# Side-chain swaps in a minibinder against a Coxiella burnetii nuclease

The target is the putative pre-16S rRNA nuclease from Coxiella burnetii.

Target sequence: MPNQNLIALGFDFGMKRIGVAVGQTVTHSANAIAILKAQDGVPDWEKIKMLIETWHANVLVVGIPYNMDGSEQTLTFAARKFARKLQTRFGLPVSMVDERLTTIEAKRQWYEQGLTKRPQHLDNYAAKLILEQWLQEQKNE

Starting binder sequence: MSEEEQEREIKGLRELDYEFAQIAQKVIDPNASEANLRRWLPQMKDILAQMKALRGPGVVSSVYKFFAGDTIKFKKEVEARLAAM

Structure prediction before any mutation:
């Protein structure tokens, strides 16, 4: 039977910043690891390459930001474009996760941690929650 | 620490995580026998000790914390399961 453990990088896409988390499927764990700068949704692709190489990532996960009613917005299309560029540039499988649940959960956990100001690392915390959602979906399969 | 030393330590941590993952995929079986859990626990302890020997600053610390954290989590889970038996 095949070994199913994968090292995943999760991405919280944004036009100015992209949050990054790492996780592995056998433990269902994820940790925030970076915030990347982006210019109009274009990151430094060499920094993403370095993260993939450092962590030996096997799969990439991208959060897709829908409007709360499920409709698409400009950022939705940009996130899909980012996901396609990840696949073409690095040749790794890319999965997409609906951010509506992870965005609400990130704000809830931020308040539960007692933070009274918007933290600078909120974007990579959202990436952690995106990856946790994807990992939960792997459990049910 | 030189870049060559960082790469060697990161590679070592990754290789140790590969060893851990082979054990971990068996540990997730809730029906694993007591005998198997008692055999796997020292193997996880040894992997963790080797990871601790590879601790370093900067990116090496981040890689260490993630993989060692996972190894510690599973080691504690096995200890808890054995205590319940």
């Amino acid at each position: 039977m095949p070994n199913q453990n994968l090292i995943a990088l999760g991405f919280d896409f944004g036009m100015k910043r992209i949050g990054v988390a790492v996780g592995q499927t056998v433990t269902h764990s994820a940790n925030a690891i970076a915030i990347l700068k982006a210019q109009d949704g274009v990151p430094d692709w060499e920094k993403i390459k370095m993260l993939i190489e450092t962590w030996h990532a096997n799969v990439l996960v991208v959060g897709i930001p829908y409007n709360m009613d499920g409709s698409e917005q400009t950022l939705t299309f940009a996130a899909r474009k980012f996901a396609r560029k990840l696949q073409t540039r690095f040749g790794l499988p890319v999965s997409m996760v609906d951010e509506r649940l992870t965005t609400i959960e990130a704000k809830r956990q931020w308040y539960e941690q007692g933070l009274t100001k918007r933290p600078q690392h909120l974007d990579n915390y959202a990436a952690k929650l995106i990856l946790e959602q994807w990992l939960q979906e792997q459990k049910n399969e | 620490m030189s870049e060559e030393e960082q790469e060697r330590e990161i590679k070592g941590l990754r290789e140790l995580d590969y060893e851990f993952a082979q054990i971990a995929q068996k540990v997730i079986d809730p029906n694993a026998s007591e005998a198997n859990l008692r055999r796997w626990l020292p193997q996880m302890k040894d992997i963790l000790a080797q990871m601790k020997a590879l601790r370093g600053p900067g990116v090496v610390s981040s890689v260490y914390k993630f993989f060692a954290g996972d190894t510690i989590k599973f080691k504690k889970e096995v200890e808890a399961r054995l205590a319940a038996m």

Nothing here is measured in a laboratory: every structure and every change in binding is a model's prediction.

## 1. Ile28→Lys

What happens with Ile28→Lys, in the binder's first helix? Predicted binding is far stronger, and this variant becomes the incumbent, the design to beat and to build on.

Isoleucine only grazes Val26, in a target loop, whereas lysine hydrogen-bonds to that residue's backbone. A long side chain with a polar tip probably suits an exposed backbone better than a hydrocarbon does. Elsewhere, binder Gln25 settles against target Val26, and binder Arg14 gains a hydrogen bond to the backbone of target Thr54.

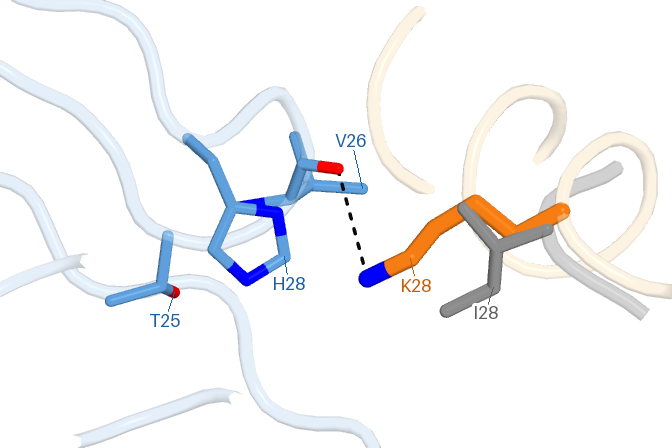
Ile28→Lys near target Thr25, Val26 and His28, with the old side chain gray, the new one orange and target residues blue. In every panel, a dashed line is a polar contact in that particular model; some don't hold up in repeat predictions, and the text doesn't count them.

## 2. Glu9→Arg

Does reversing a charge earlier in that helix, with Glu9→Arg, matter? The variant scores slightly above the incumbent and replaces it.

Neither side chain has a lasting contact with the target, so the contacts do not explain this small gain.

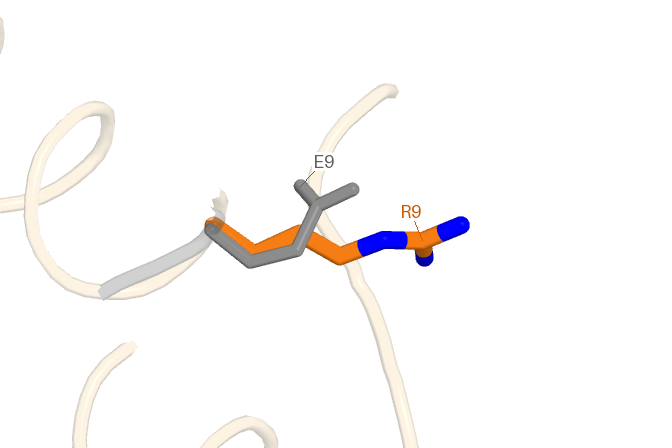
Glu9→Arg, with no target residue close enough to draw.

## 3. Lys28→Gln

What does Lys28→Gln, which removes a positive charge, do? Predicted binding is about the same, and the incumbent keeps its lysine.

Glutamine retains the hydrogen bond to the backbone of target Val26. Packing against that valine is lost at binder positions 25 and 28 but gained at Ala21. Lysine's advantage over isoleucine therefore seems to come from donating a hydrogen bond more than from carrying a charge.

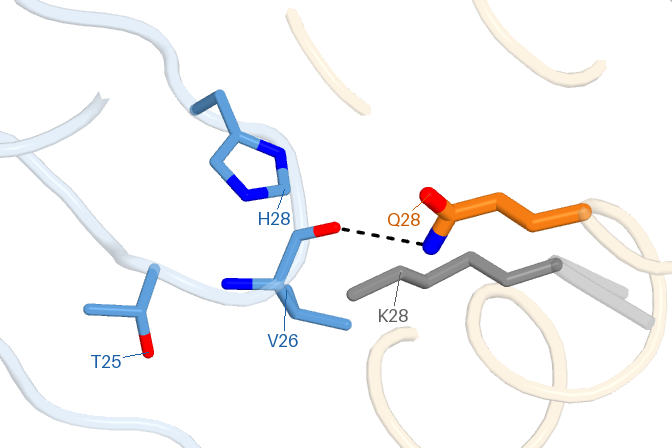
Lys28→Gln beside target Thr25, Val26 and His28.

## 4. Lys73→Met and Phe74→Val

How do two neighboring swaps in the third helix, Lys73→Met and Phe74→Val, fare together? The pair is disfavored by the calculation, and neither is kept.

Methionine rests against target Thr27, which lysine only brushed, but valine hardly reaches the same threonine, against which phenylalanine packed. Binder Lys28 also loses its hydrogen bond and packing with target Val26. Shrinking position 74 may cost more than methionine returns, although the two effects cannot be separated here.

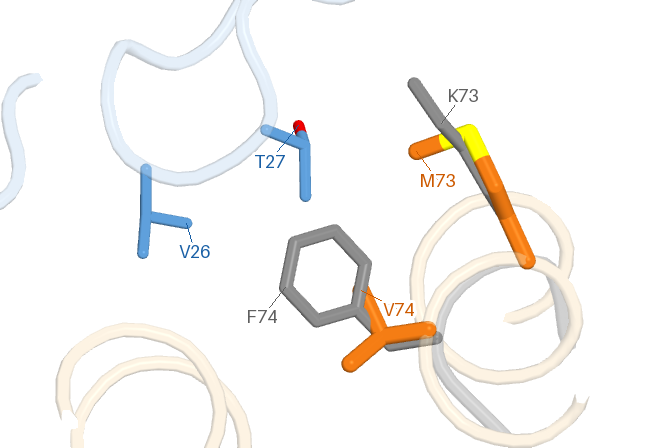
Lys73→Met and Phe74→Val with target Val26 and Thr27.

## 5. Phe66→Asn

And if Phe66→Asn trades a ring in the third helix for an amide? The variant is predicted to bind far worse, so phenylalanine stays.

The ring lies across a broad patch of the target: strand residues Val22, Gly23, Gln24, Ala30 and Asn31, and helix residue Trp55. With asparagine, the model cannot place the binder reliably, leaving no new contacts to interpret. In this design, the short polar amide presumably fails to make up for the lost packing.

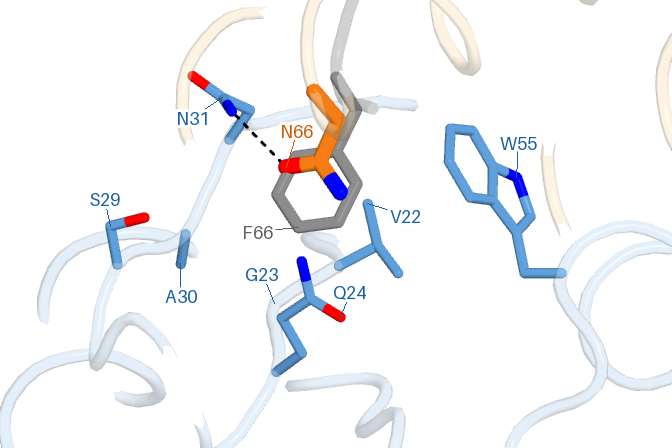
Phe66→Asn among target Val22, Gly23, Gln24, Ser29, Ala30, Asn31 and Trp55.

## 6. Ala24→Val

What comes of adding a little bulk to the first helix with Ala24→Val? Predicted binding is weaker, and the incumbent stands.

Both side chains lean on target Val26, but their neighbors respond. Binder Gln25 and Lys28 lose their hold on that residue, including the backbone hydrogen bond. Binder Ala21 gains contact with it, as does binder Asp70 with target Gln24, evidently without compensating. The branched side chain may shift the target loop away from Lys28.

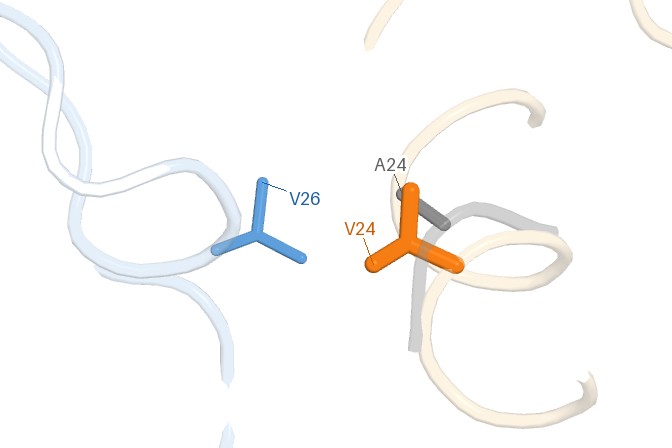
Ala24→Val next to target Val26.

## 7. Gln25→Glu

Does a negative charge one position along, from Gln25→Glu, change anything? The variant scores about level with the incumbent and is not carried forward.

Glutamate is close to glutamine in shape and lies against target Val26 just as well. Binder Tyr18 gains a hydrogen bond to target Asn3, while packing on target Val26 passes from binder Lys28 to Ala21. These adjustments appear to have little net effect.

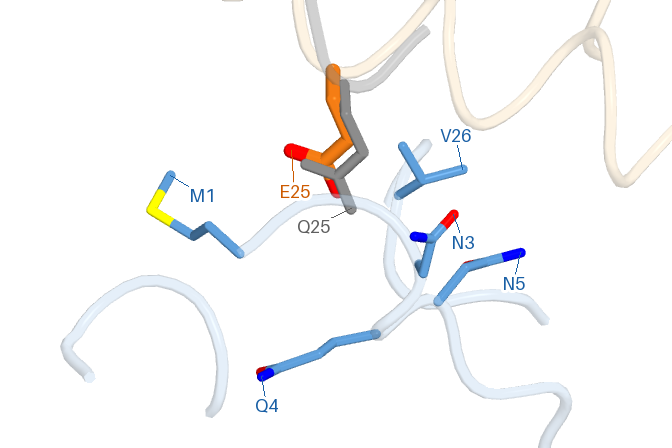
Gln25→Glu with target Met1, Asn3, Gln4, Asn5 and Val26.

## 8. Phe74→Gly

Suppose Phe74→Gly removes a side chain altogether: what then? The design scores far below the incumbent and is set aside.

The ring that covered target Thr27 is gone, and no dependable binding arrangement emerges. Glycine also tends to destabilize helices, so lost packing and a looser third helix may both contribute. Together with step 4, this suggests that bulk is useful here.

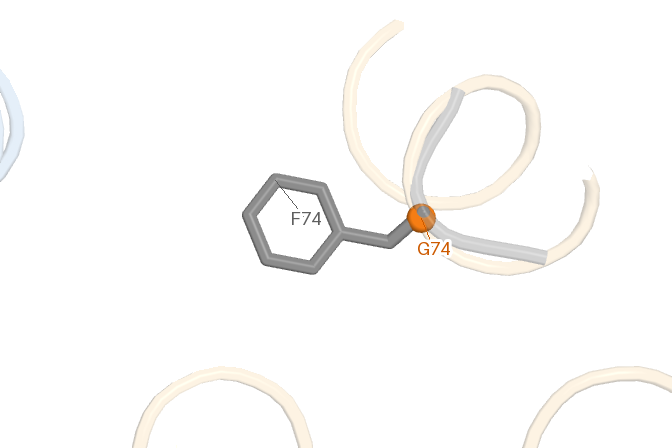
Phe74→Gly, with the old binder laid onto the new pose and no target residue close enough to draw.

## 9. Phe66→Asp

How does an acid fare in the third helix, through Phe66→Asp? It is strongly disfavored by the calculation, and the incumbent is unchanged.

As with asparagine, the binder's position becomes uncertain. Aspartate cannot reproduce the ring's coverage of the target strands and Trp55, and burying its charge there would probably add a further cost.

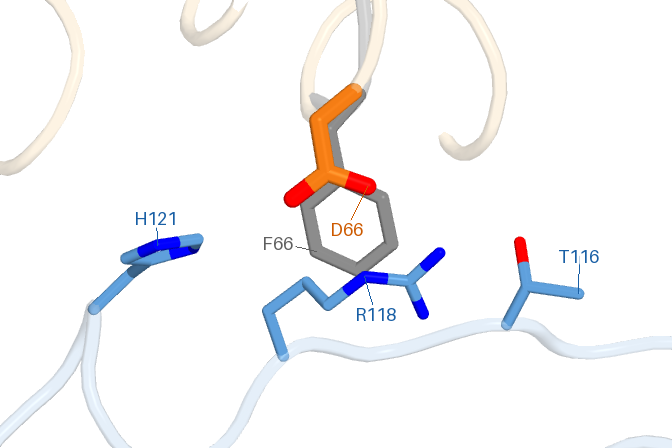
Phe66→Asp, with the old binder laid onto the new pose and target Thr116, Arg118 and His121 drawn.

## 10. Ala21→Trp

What about Ala21→Trp, which puts the largest side chain into the first helix? Predicted binding is much weaker, so alanine remains.

Alanine's methyl group sits against Asn5, in a loop near the target's amino terminus. With tryptophan, the model finds no convincing complex. The likely reason is that the indole ring needs more room than this spot offers.

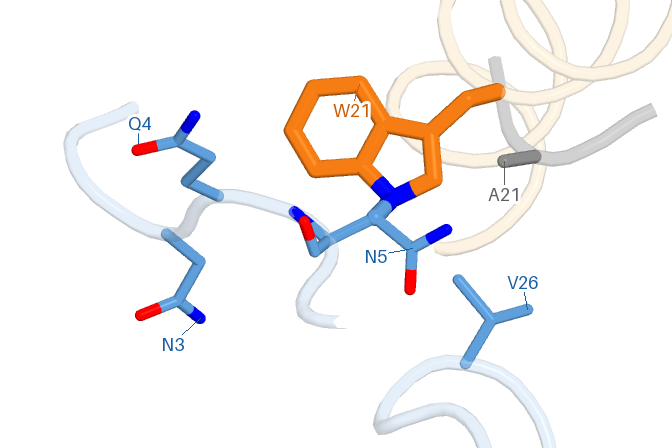
Ala21→Trp near target Asn3, Gln4, Asn5 and Val26.

## 11. Val59→Lys

Is the design sensitive to Val59→Lys, early in the third helix? The calculation has no real preference, and valine is retained.

Either side chain makes only glancing contact with target Thr54. The position appears to lie on the rim of the interface, where a charged group can stay in water.

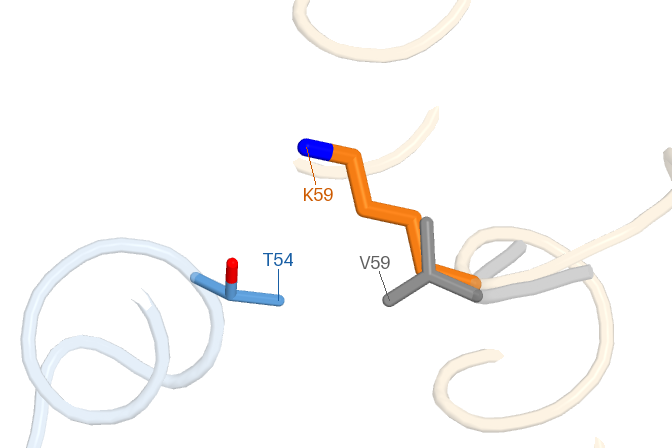
Val59→Lys beside target Thr54.

## 12. Asp17→Asn and Asp70→Asn

What follows when Asp17→Asn and Asp70→Asn turn acids in the first and third helices into amides? The variant is predicted to bind far better, and it becomes the incumbent with both swaps.

The contacts change little. Binder Asn17 hydrogen-bonds to target Gln24, as aspartate did. Binder Asn70 keeps the bonds to target Gln24 and Thr27, while target Ser29 now bonds to binder Lys73 instead of position 70. A neutral amide may be cheaper to bury than a carboxylate, but this step alone cannot say which swap matters.

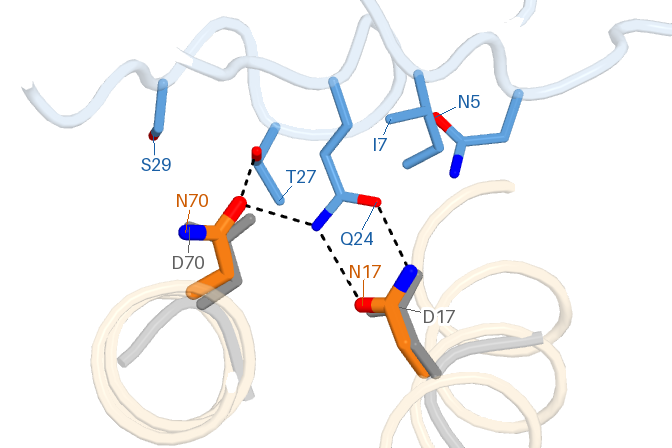
Asp17→Asn and Asp70→Asn with target Asn5, Ile7, Gln24, Thr27 and Ser29.

## 13. Tyr64→Phe and Asn70→Asp

What if Tyr64→Phe is combined with Asn70→Asp, which restores one acid? Predicted binding hardly moves, and neither swap is adopted.

Position 64, in the third helix, has no persistent target contact with either ring. Binder Asp70 takes back the hydrogen bond to target Ser29 from Lys73, and binder Gln25 loses contact with target Asn3. Since the acid is tolerated at 70, Asn17 is the likelier source of the previous gain, though the accompanying swap at 64 leaves some doubt.

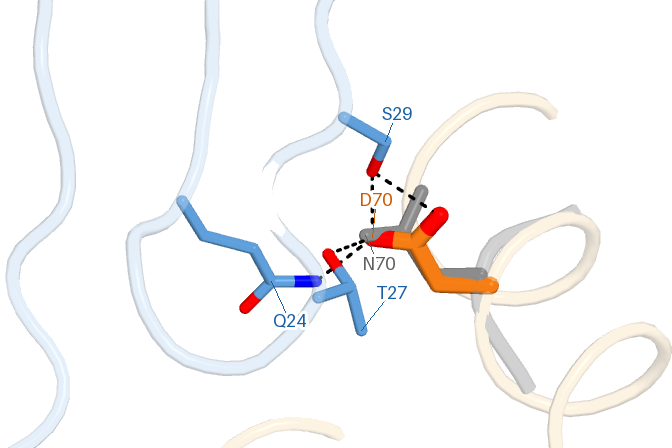
Asn70→Asp with target Gln24, Thr27 and Ser29.

## 14. Phe66→Ser

Where does Phe66→Ser, with its small hydroxyl side chain, rank? It scores about the same as the incumbent, which keeps phenylalanine.

Serine gives up most of the ring's packing, but still touches target Trp55 and adds a hydrogen bond to target Asn31. Binder Asn70 exchanges its bonds to target Gln24 and Thr27 for a bond to Ser29.

So an aromatic ring is not indispensable here. Serine may fit where asparagine and aspartate do not, or the swaps from step 12, which those variants lacked, may make the interface more forgiving.

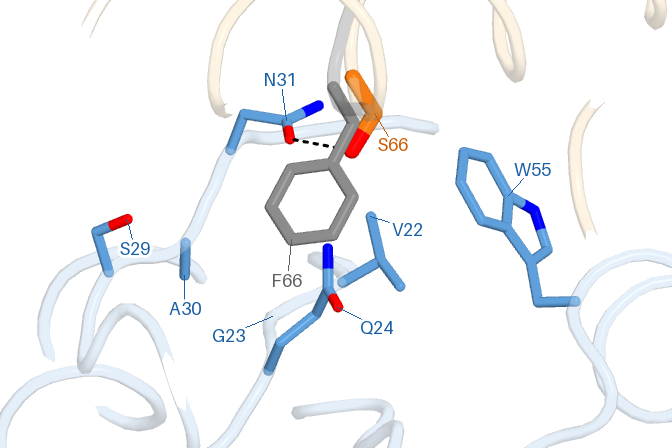
Phe66→Ser among target Val22, Gly23, Gln24, Ser29, Ala30, Asn31 and Trp55.

## 15. Arg14→Ile and Val63→Leu

What is the joint effect of Arg14→Ile in the first helix and Val63→Leu in the third? Predicted binding is essentially unchanged, and the incumbent holds.

Arginine hydrogen-bonds to target His56 and the backbone of Thr54. Isoleucine cannot, but it keeps the packing against His56 and also reaches target Trp55. Leucine meets that tryptophan as valine did, now joined by binder Ser62, while binder Lys73 loses its bond to the backbone of target Thr27. Added packing may offset the lost hydrogen bonds.

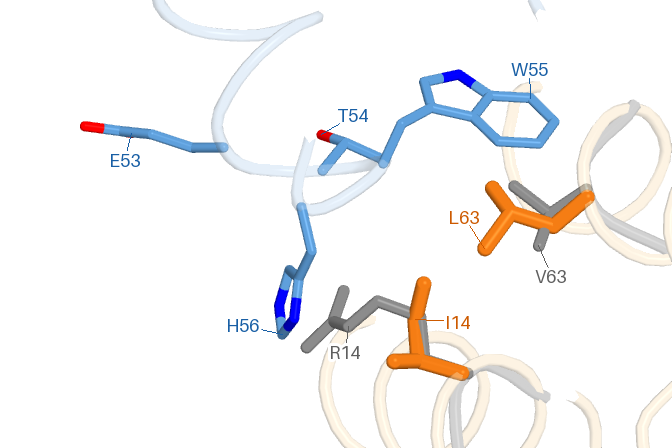
Arg14→Ile and Val63→Leu with target Glu53, Thr54, Trp55 and His56.

## What the predictions favor

The best design in the series is the incumbent from step 12. It carries Glu9→Arg, Asp17→Asn, Ile28→Lys and Asp70→Asn, has a confidently modelled interface, and is predicted to bind far better than the start.

Final binder sequence: MSEEEQERRIKGLRELNYEFAQIAQKVKDPNASEANLRRWLPQMKDILAQMKALRGPGVVSSVYKFFAGNTIKFKKEVEARLAAM

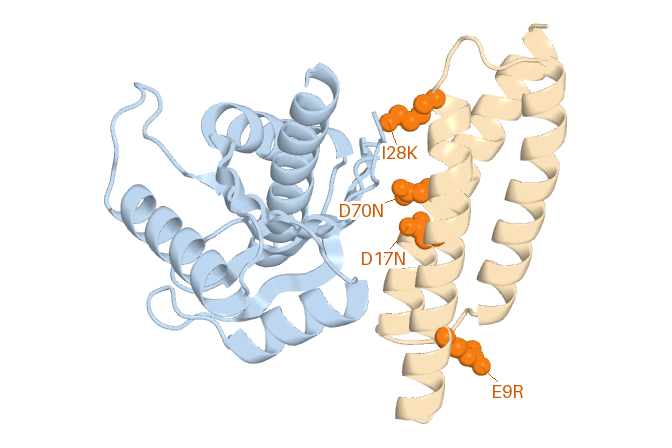
The whole final complex, with the target pale blue, the binder pale orange and side chains that differ from the start as orange spheres.

The predictions favor a binder whose first and third helices meet the target from Gln24 to Ser29. The large gains come from polar side chains: a long hydrogen-bond donor, lysine or glutamine, at binder position 28 for the backbone of target Val26, and amides at 17 and 70 facing target Gln24. Neutrality probably matters more at 17.

Packing surrounds these bonds. Binder Phe20 and Phe74 cover target Thr27, while binder Val63, Phe66 and Phe67 gather around target Trp55, although Phe20 and Phe67 are never varied. Phenylalanine is the dependable choice at 66, with serine comparable in the final design. Binder positions 25 and 59 tolerate the swaps tried, as do 14 and 63 when changed together.

The calculations disfavor extra bulk at binder Ala21 and Ala24, loss of the ring at 74, and asparagine or aspartate at 66, at least while 17 and 70 are both acids.